Target, the middle domain-containing protein of the methanogenesis regulatory protein FilR1 from Natronoarchaeaceae: MPPDTTDGRTPQDGATSREDTGPKAALIGFVEDVLDVPFDELDATTTITGPEPTPTEQLRSLVADADAAVGVLPALPTSLLDSAGEIDGLRASVVLTGAARKRLDGPALAVVESRLADTSVTLYGHDGDSPTGLLLLDETAVCVVFDAAGDPAALVVSRAPELRAWVGETCSRYRGEADVLIG
Starting binder, a 72-residue minibinder and the first parent: SSEYYDILISIAIVLLFNQDGEDQKEIVKEILEEIDDILEELKKDLDDPENRKLFKELKKIRKGFKKWLKEN

Here is the predicted structure of the unmutated complex.
Amino acid sequence: MPPDTTDGRTPQDGATSREDTGPKAALIGFVEDVLDVPFDELDATTTITGPEPTPTEQLRSLVADADAAVGVLPALPTSLLDSAGEIDGLRASVVLTGAARKRLDGPALAVVESRLADTSVTLYGHDGDSPTGLLLLDETAVCVVFDAAGDPAALVVSRAPELRAWVGETCSRYRGEADVLIG
Amino acid sequence: SSEYYDILISIAIVLLFNQDGEDQKEIVKEILEEIDDILEELKKDLDDPENRKLFKELKKIRKGFKKWLKEN
Repeated sequence: MPPDTTDGRTPQDGATSREDTGPKAALIGFVEDVLDVPFDELDATTTITGPEPTPTEQLRSLVADADAAVGVLPALPTSLLDSAGEIDGLRASVVLTGAARKRLDGPALAVVESRLADTSVTLYGHDGDSPTGLLLLDETAVCVVFDAAGDPAALVVSRAPELRAWVGETCSRYRGEADVLIG
Repeated sequence: SSEYYDILISIAIVLLFNQDGEDQKEIVKEILEEIDDILEELKKDLDDPENRKLFKELKKIRKGFKKWLKEN
């Protein structure tokens, strides 16, 4: 008997780069699995896969428009941290997992610490898995699948109450289990 | 100026998140040279509160980089 596909792990589906097996399908499947509802029944929900806007461009725009954020990220897109980002007015609590967490064991820690000085952003570290990035940006839930380079490959952007509640509760659980790294 | 600080930080983030191992050592050494140059310029006018702030921040980065190089 095969293992249950609800264990939260994503197999190696990105190796072929085909449209019907790509990051969009994986992200839709993730949302359907965690909420136990069909994706097309979620109100105020859309997917962003590019090319206009790219997932990176859309994510930067959503972050720039937000006053507050909570999140869990297995990758940290450097475009959210550069001087062009609009995080200086953002109040955020973000938990880093996976590769993002490990990057802050190296020399990048001092630089990220300096970039976040005088902001209201707190970064936490968590040793567990987080196959999908999760953000709650004010009242908007965002789920992110990252490519191998750590860049957003697809987004789900949603104001659906079910997804907002699930993302918020999940971010809170990760944060309660995490340690403060910066902030 | 604070513009040089912001540019340096942005470049450092991009370079350090995308490199591993021995390439990181070379990048850190190159950034340290730039930091030392900026610190010497800031030292000339530490009565300016903005310069004092940037001086303190760059010294923190320098200390972290030097510690990391000693350990790696």

The site on the target was a mostly helical surface with a greasy middle and charged edges. Pro107, Ala108, Ala110, Val111 and Val112 formed the middle, with Leu81 and Thr78 on a neighbouring helix. Arg103 and Arg115 supplied positive charge, Asp82 and Asp118 negative charge, and Ser114 offered hydrogen bonds. The starting binder covered this surface with helices 1 and 3, while helix 2 added contacts to Pro107. Every verdict on binding below is a prediction resting on a score computed for a modelled interface; the structures are models too, and nothing was measured.

## Val28Phe

This swap was on binder helix 2, where Val28 packed against target Pro107. Phenylalanine kept the position hydrophobic but made it larger and aromatic.

The variant ranked far worse than the parent, which was kept. The model gave no reliable placement for Phe28, so its new contacts could not be read. One possible reason is that the space beside Pro107 suited a small branched side chain better than a bulky ring.

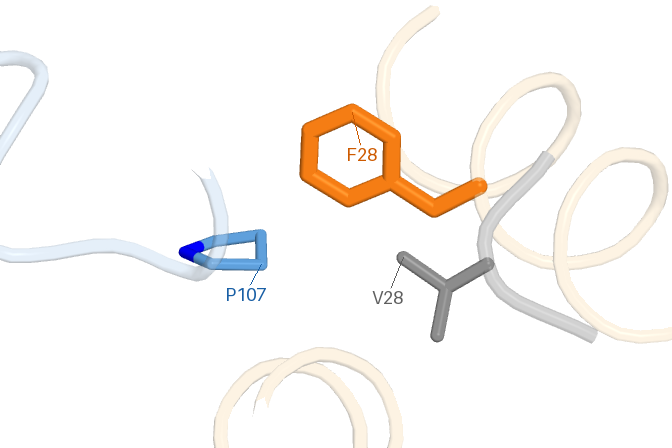
Close-up of Val28Phe, with the old side chain in gray, the new one in orange and target Pro107 in blue. Only one of the repeated predictions is pictured each time, with dashes for its possible hydrogen bonds; the text counts only contacts that most of the models share.

## Gly64Ala

Gly64 sat on binder helix 3 and made no steady contact with the target. The swap added a single methyl group.

The predicted effect was strongly positive, and this variant became the parent. Ala64 only grazed target Ala110. Elsewhere, Phe17 gained packing against Leu104, while Ser10 lost a hydrogen bond to Ser83 and Trp68 lost its contact with Gly106. These small changes did not account for so large a gain. Alanine favours a helix more than glycine does, so a steadier helix 3 may have been part of the reason.

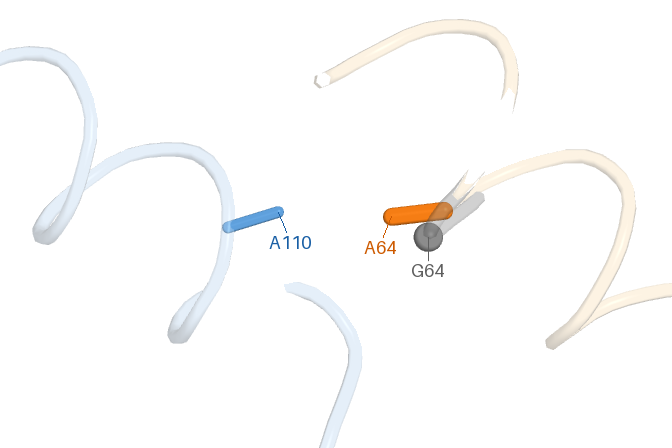
Close-up of Gly64Ala beside target Ala110.

## Asp6Gly + Leu16Phe + Phe17Glu

All three swaps fell on binder helix 1. In the parent, Asp6 packed against target Ser83, and Leu16 against Pro107 and Ala108. Phe17 reached Leu76, Thr78, Arg103, Leu104, Ala108 and Val112, and its backbone hydrogen-bonded to Arg103.

Together the swaps were expected to hurt badly, and the parent stayed. None of the three new residues had a trustworthy position in the model. Changing three contacting residues on one helix may simply have removed too much at once, but this variant could not show which swap did the damage.

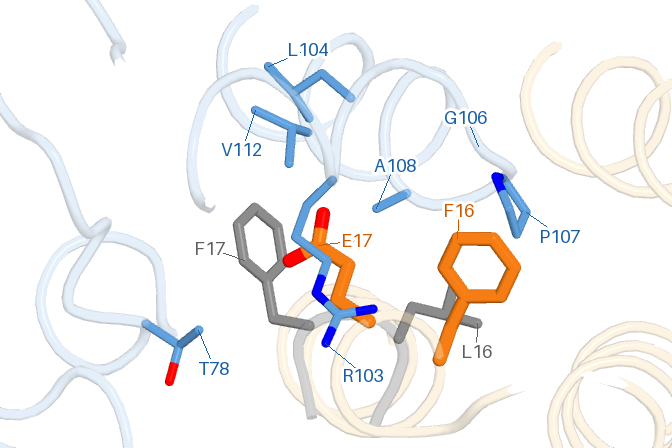
Close-up of Leu16Phe and Phe17Glu, the variant laid onto the earlier design's pose, with target Thr78, Arg103, Leu104, Gly106, Pro107, Ala108 and Val112.

## Ser10Arg

Ser10, on binder helix 1, packed against target Asp82 and hydrogen-bonded to the backbone of Ser83. Arginine brought length and a positive charge close to that aspartate.

The variant ranked far worse, leaving the parent in place. Arg10 made no salt bridge with Asp82 and had only a faint contact with Thr78. Nearby, Ile13 lost Arg115, and Phe17 lost Thr78 and Val112. The likely reason is size: a long side chain seemed to fit poorly where a small one had sat close to the target.

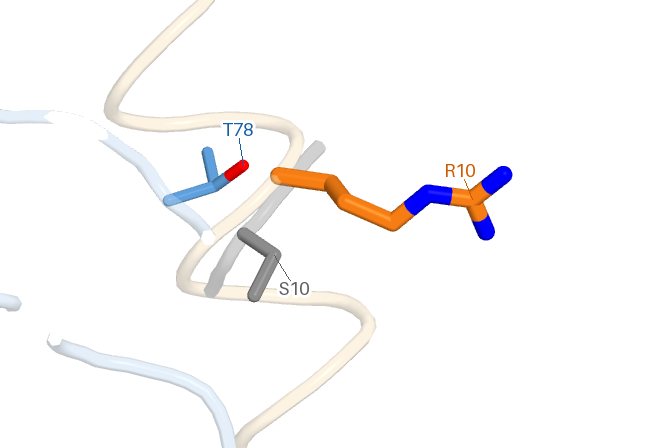
Close-up of Ser10Arg near target Thr78, with the old binder laid onto the new pose.

## Ile13Ser

Ile13 was a central greasy contact on binder helix 1, packing against target Thr78, Leu81, Val111, Val112 and Arg115. Serine was smaller and polar.

This one ranked worse, though not drastically, and the parent was retained. Ser13 kept only a hydrogen bond to Thr78, and the binder shifted on the target. Leu8 picked up Ser114 and Arg115, but Tyr5 lost its hydrogen bond to Ser114 and Ile9 lost Val111. A single polar contact probably did not repay the loss of so much hydrophobic packing.

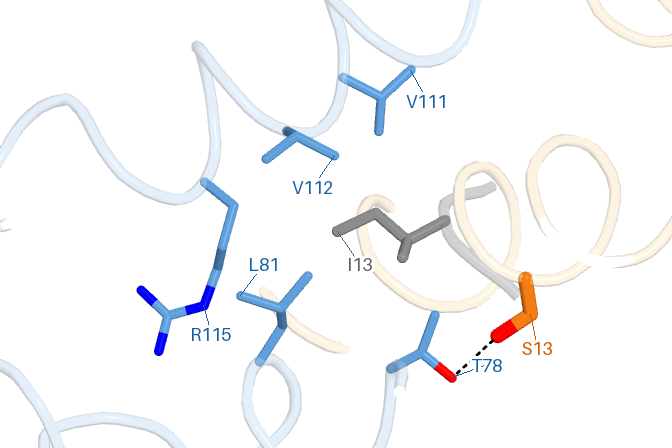
Close-up of Ile13Ser with target Thr78, Leu81, Val111, Val112 and Arg115.

## Ile61Thr

On binder helix 3, Ile61 packed against target Val111 and Ser114. Threonine kept the branched shape but was smaller and more polar.

The predicted effect was strongly negative, so the parent did not change. Thr61 lost Val111 and kept only light contact with Ala110 and Ser114. Phe65 gained Ala110, while Ser10 lost its hydrogen bond to the Ser83 backbone. The weaker hydrophobic contact with Val111 was the likeliest reason.

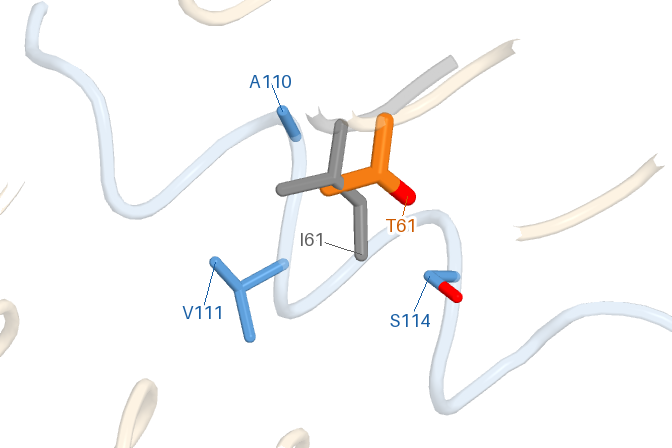
Close-up of Ile61Thr with target Ala110, Val111 and Ser114.

## Glu57Lys

Glu57, on binder helix 3, hydrogen-bonded to target Ser114. The swap reversed its charge, in a neighbourhood that included target Asp118.

The variant ranked better and became the parent. Lys57 formed a salt bridge with Asp118 and hydrogen-bonded to the backbone of Ser114. Tyr5 also gained a hydrogen bond to that backbone, while Gln19 lost its backbone hydrogen bond to Arg103. Opposite charges facing each other at Asp118 offered a plausible reason for the gain.

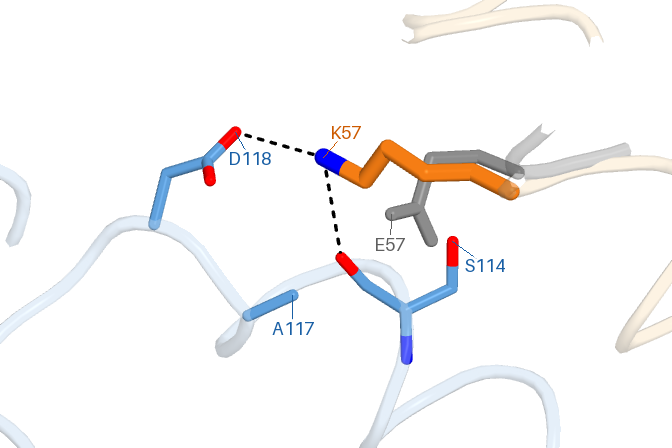
Close-up of Glu57Lys with target Ser114, Ala117 and Asp118.

## Ile13Leu + Leu16Gln + Phe65Tyr

Two of these swaps were on binder helix 1 and one on helix 3. Ile13 still packed against target Thr78, Leu81, Val111, Val112 and Arg115, Leu16 against Pro107 and Ala108, and Phe65 against Pro107 and Val111.

The combination ranked far worse, and the parent held. The model placed none of the new side chains reliably. Leu16Gln and Phe65Tyr both brought polar groups to a hydrophobic patch, which may have contributed, but the effects of the three swaps could not be separated.

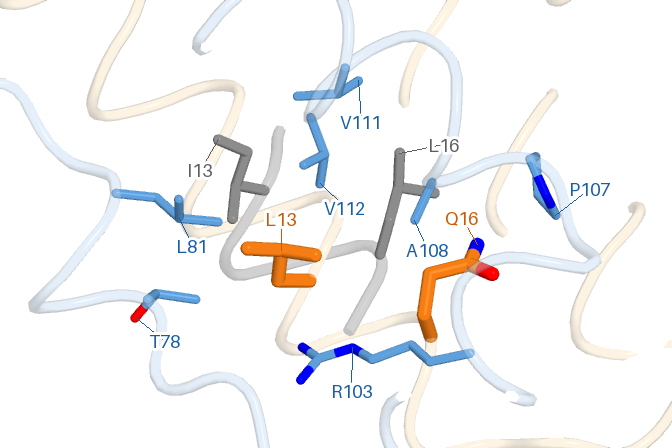
Close-up of Ile13Leu and Leu16Gln with target Thr78, Leu81, Arg103, Pro107, Ala108, Val111 and Val112.

## Leu16Phe

Here Leu16Phe was tested alone. The parent's Leu16 packed against target Pro107 and Ala108.

Even by itself, the swap was expected to hurt severely, and the parent remained. Phe16 touched the same two residues, but the binder shifted around it. Ile13 lost Val111, Phe17 lost Thr78 and Ala108, and Asp6 gained Asp82. The larger ring probably fitted only by disturbing its neighbours.

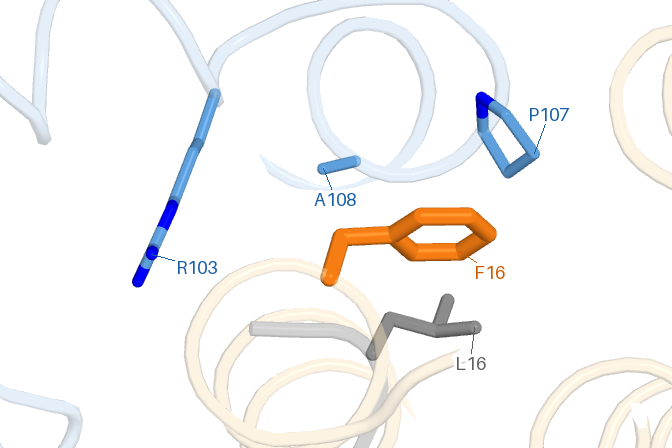
Close-up of Leu16Phe with target Arg103, Pro107 and Ala108, the old binder laid onto the new pose.

## Leu16Phe + Lys57Pro + Phe65Trp

Leu16Phe returned with two swaps on helix 3. In the parent, Lys57 bridged to target Asp118 and hydrogen-bonded to the Ser114 backbone, while Phe65 packed against Pro107 and Val111.

This variant also ranked far worse than the parent, which was carried on. Phe16 moved to Leu76, Ala100, Arg103 and Leu104. Trp65 kept both of Phe65's contacts and added a hydrogen bond to the Pro107 backbone. Pro57 had only slight contact with Ser114, and proline has no charge to offer Asp118. That loss may have added to the harm already seen with Leu16Phe alone; the effect of Phe65Trp stayed unknown.

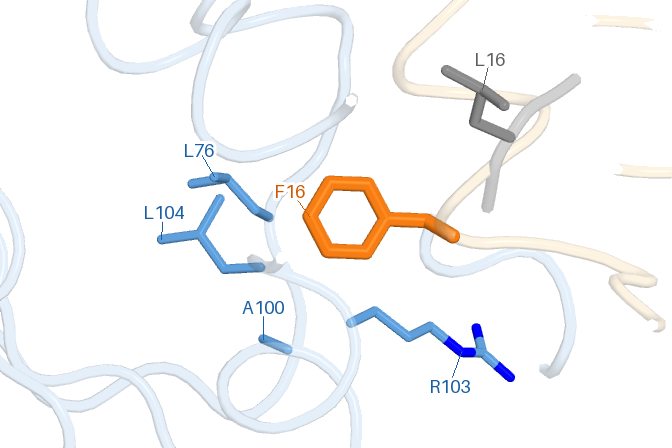
Close-up of Leu16Phe with target Leu76, Ala100, Arg103 and Leu104, the old binder laid onto the new pose.

## Tyr5Pro + Ile13Val + Phe17Glu

All three swaps were on binder helix 1. Tyr5 hydrogen-bonded to target Ser114, including its backbone. Ile13 and Phe17 had the broad contacts already described, Phe17 reaching Arg103 through its backbone as well.

The predicted effect was positive, and this variant became the parent. Pro5 made no steady contact. Val13 kept Thr78 and Leu81 but lost Val111, Val112 and Arg115, while Glu17 packed against and hydrogen-bonded to Thr78. The binder shifted, bringing Leu8 onto Ser114 and Arg115 and Ile9 onto Leu81. The new hydrophobic contacts may have offset those lost, but no single swap could be credited.

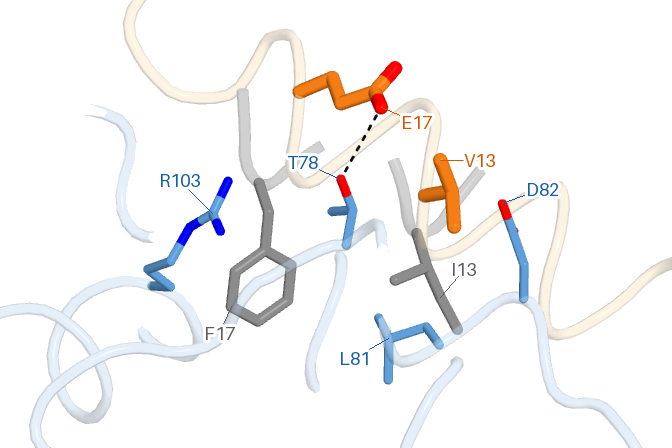
Close-up of Ile13Val and Phe17Glu with target Thr78, Leu81, Asp82 and Arg103, the old binder laid onto the new pose.

## Pro5Glu

Pro5, near the start of binder helix 1, had no steady target contact. Glutamate placed a negative charge there.

It ranked worse, and the parent was unchanged. Glu5 packed against target Arg115 but also lay close to Asp88, which carries the same charge. Ile9 lost Arg115 and Val13 lost Leu81. Repulsion from Asp88 was a reasonable explanation.

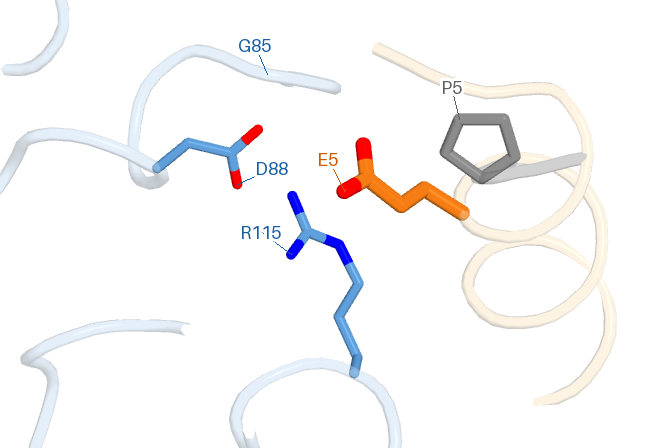
Close-up of Pro5Glu with target Gly85, Asp88 and Arg115.

## Leu8Ala

Leu8, on binder helix 1, packed against target Ser114 and Arg115. Alanine shortened it sharply.

The swap was expected to hurt a great deal, and the parent stayed. Ala8 kept Arg115 but lost Ser114, and Lys57 lost its contacts with Ser114 too. Tyr4 gained a hydrogen bond to Ser114, and Pro5 packed against Arg115. Those gains apparently did not replace the lost hydrophobic bulk.

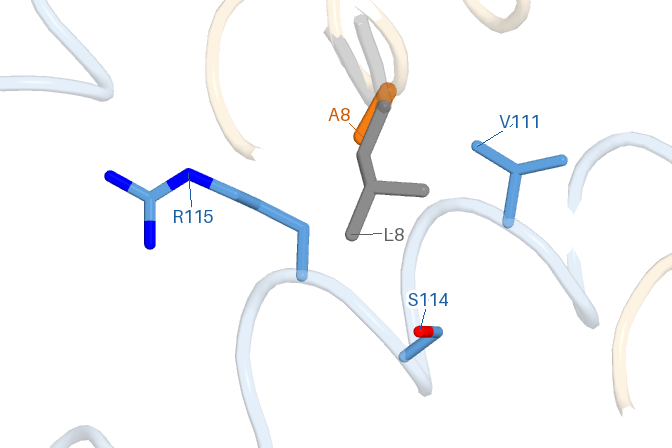
Close-up of Leu8Ala with target Val111, Ser114 and Arg115.

## Pro5Glu + Asp6Glu + Ile9Leu

Pro5Glu came back with two further helix 1 swaps. In the parent, Asp6 had a marginal contact with target Ala84, and Ile9 packed against Leu81 and Arg115.

The variant ranked far worse, and the parent was kept. Glu5 now made a salt bridge with Arg115, yet still sat near Asp88. Glu6 had no steady contact, and Leu9 exchanged Arg115 for Ala84. The like charge at Asp88 may again have counted against Glu5, though the share of the other swaps was unclear.

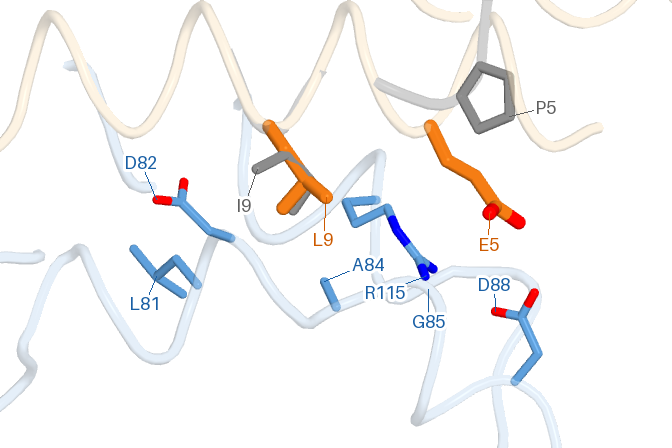
Close-up of Pro5Glu and Ile9Leu with target Leu81, Asp82, Ala84, Gly85, Asp88 and Arg115.

## Leu8Tyr

This swap put a larger, aromatic side chain with a polar hydroxyl in place of Leu8, which packed against target Ser114 and Arg115.

It ranked worse than the parent, which remained. Tyr8 touched the same two residues, and the only listed loss was Glu17's hydrogen bond to Thr78. The contacts explained little; the added size or polarity may have suited the spot less well.

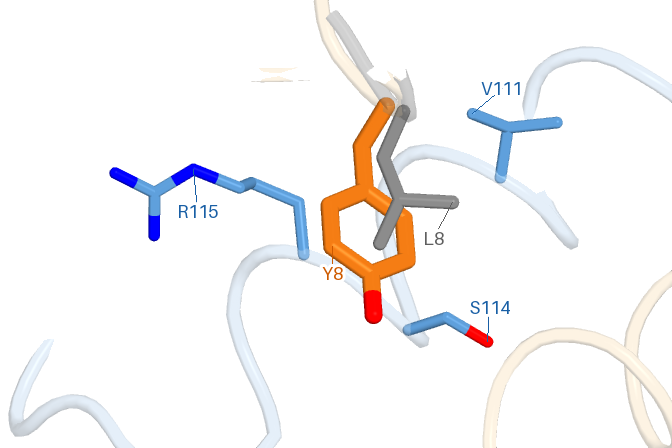
Close-up of Leu8Tyr with target Val111, Ser114 and Arg115.

## Ile9Met

Ile9 packed against target Leu81 and Arg115. Methionine kept the position hydrophobic but was longer and unbranched.

The variant ranked level with the parent, which was not replaced. Met9 held Leu81 and lost Arg115. Keeping a hydrophobic contact with Leu81 may have been enough here.

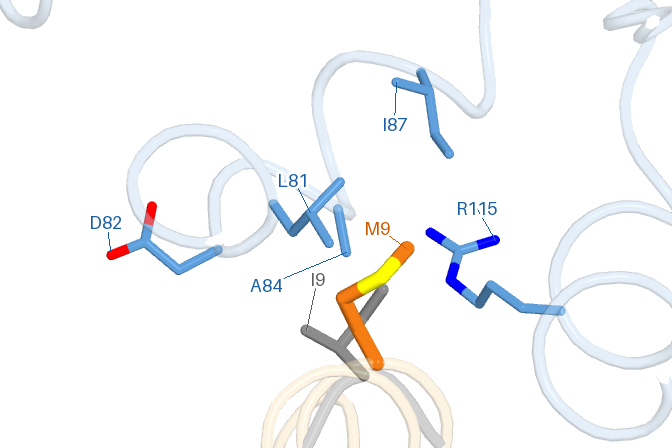
Close-up of Ile9Met with target Leu81, Asp82, Ala84, Ile87 and Arg115.

## The best design and what the target wanted

The best-ranked design was the Tyr5Pro + Ile13Val + Phe17Glu variant, which also carried Gly64Ala and Glu57Lys. It was predicted to bind far better than the starting binder.

Final binder: SSEYPDILISIAVVLLENQDGEDQKEIVKEILEEIDDILEELKKDLDDPENRKLFKKLKKIRKAFKKWLKEN

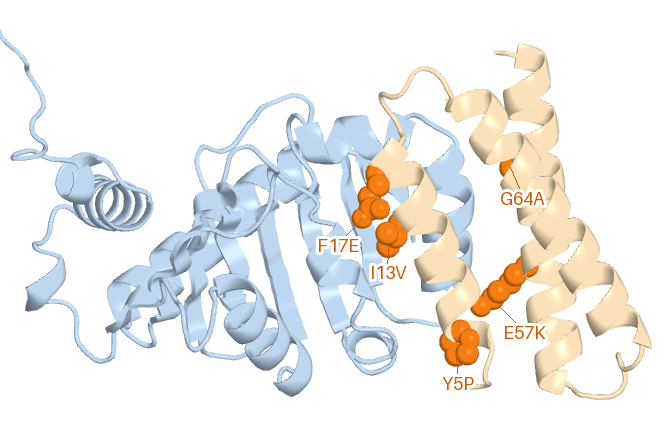
The whole final complex, with the target in pale blue, the binder in pale orange and the side chains that differ from the start as orange spheres.

The predictions favoured a hydrophobic core on binder helices 1 and 3, set against target Pro107, Ala108, Val111 and Leu81. Position 16 called for leucine, since phenylalanine ranked far worse even alone. Position 61 favoured isoleucine over threonine, and position 8 leucine over both alanine and tyrosine. Position 9 accepted isoleucine or methionine. Position 13 suited a branched hydrophobic residue: serine ranked worse, while valine was tolerated within a better-ranked combination. On helix 2, valine at 28 was preferred to phenylalanine.

Around that core, the predictions favoured small serine over arginine at 10, alanine over glycine at 64, and lysine at 57 to face Asp118. Glutamate at 5, near Asp88, was best avoided. Glutamate at 17 remained an open question, as it appeared in one failed combination and one successful one. In general, the predictions advised against extra bulk at close contacts, polar swaps in the greasy centre, and negative charge beside the target's own.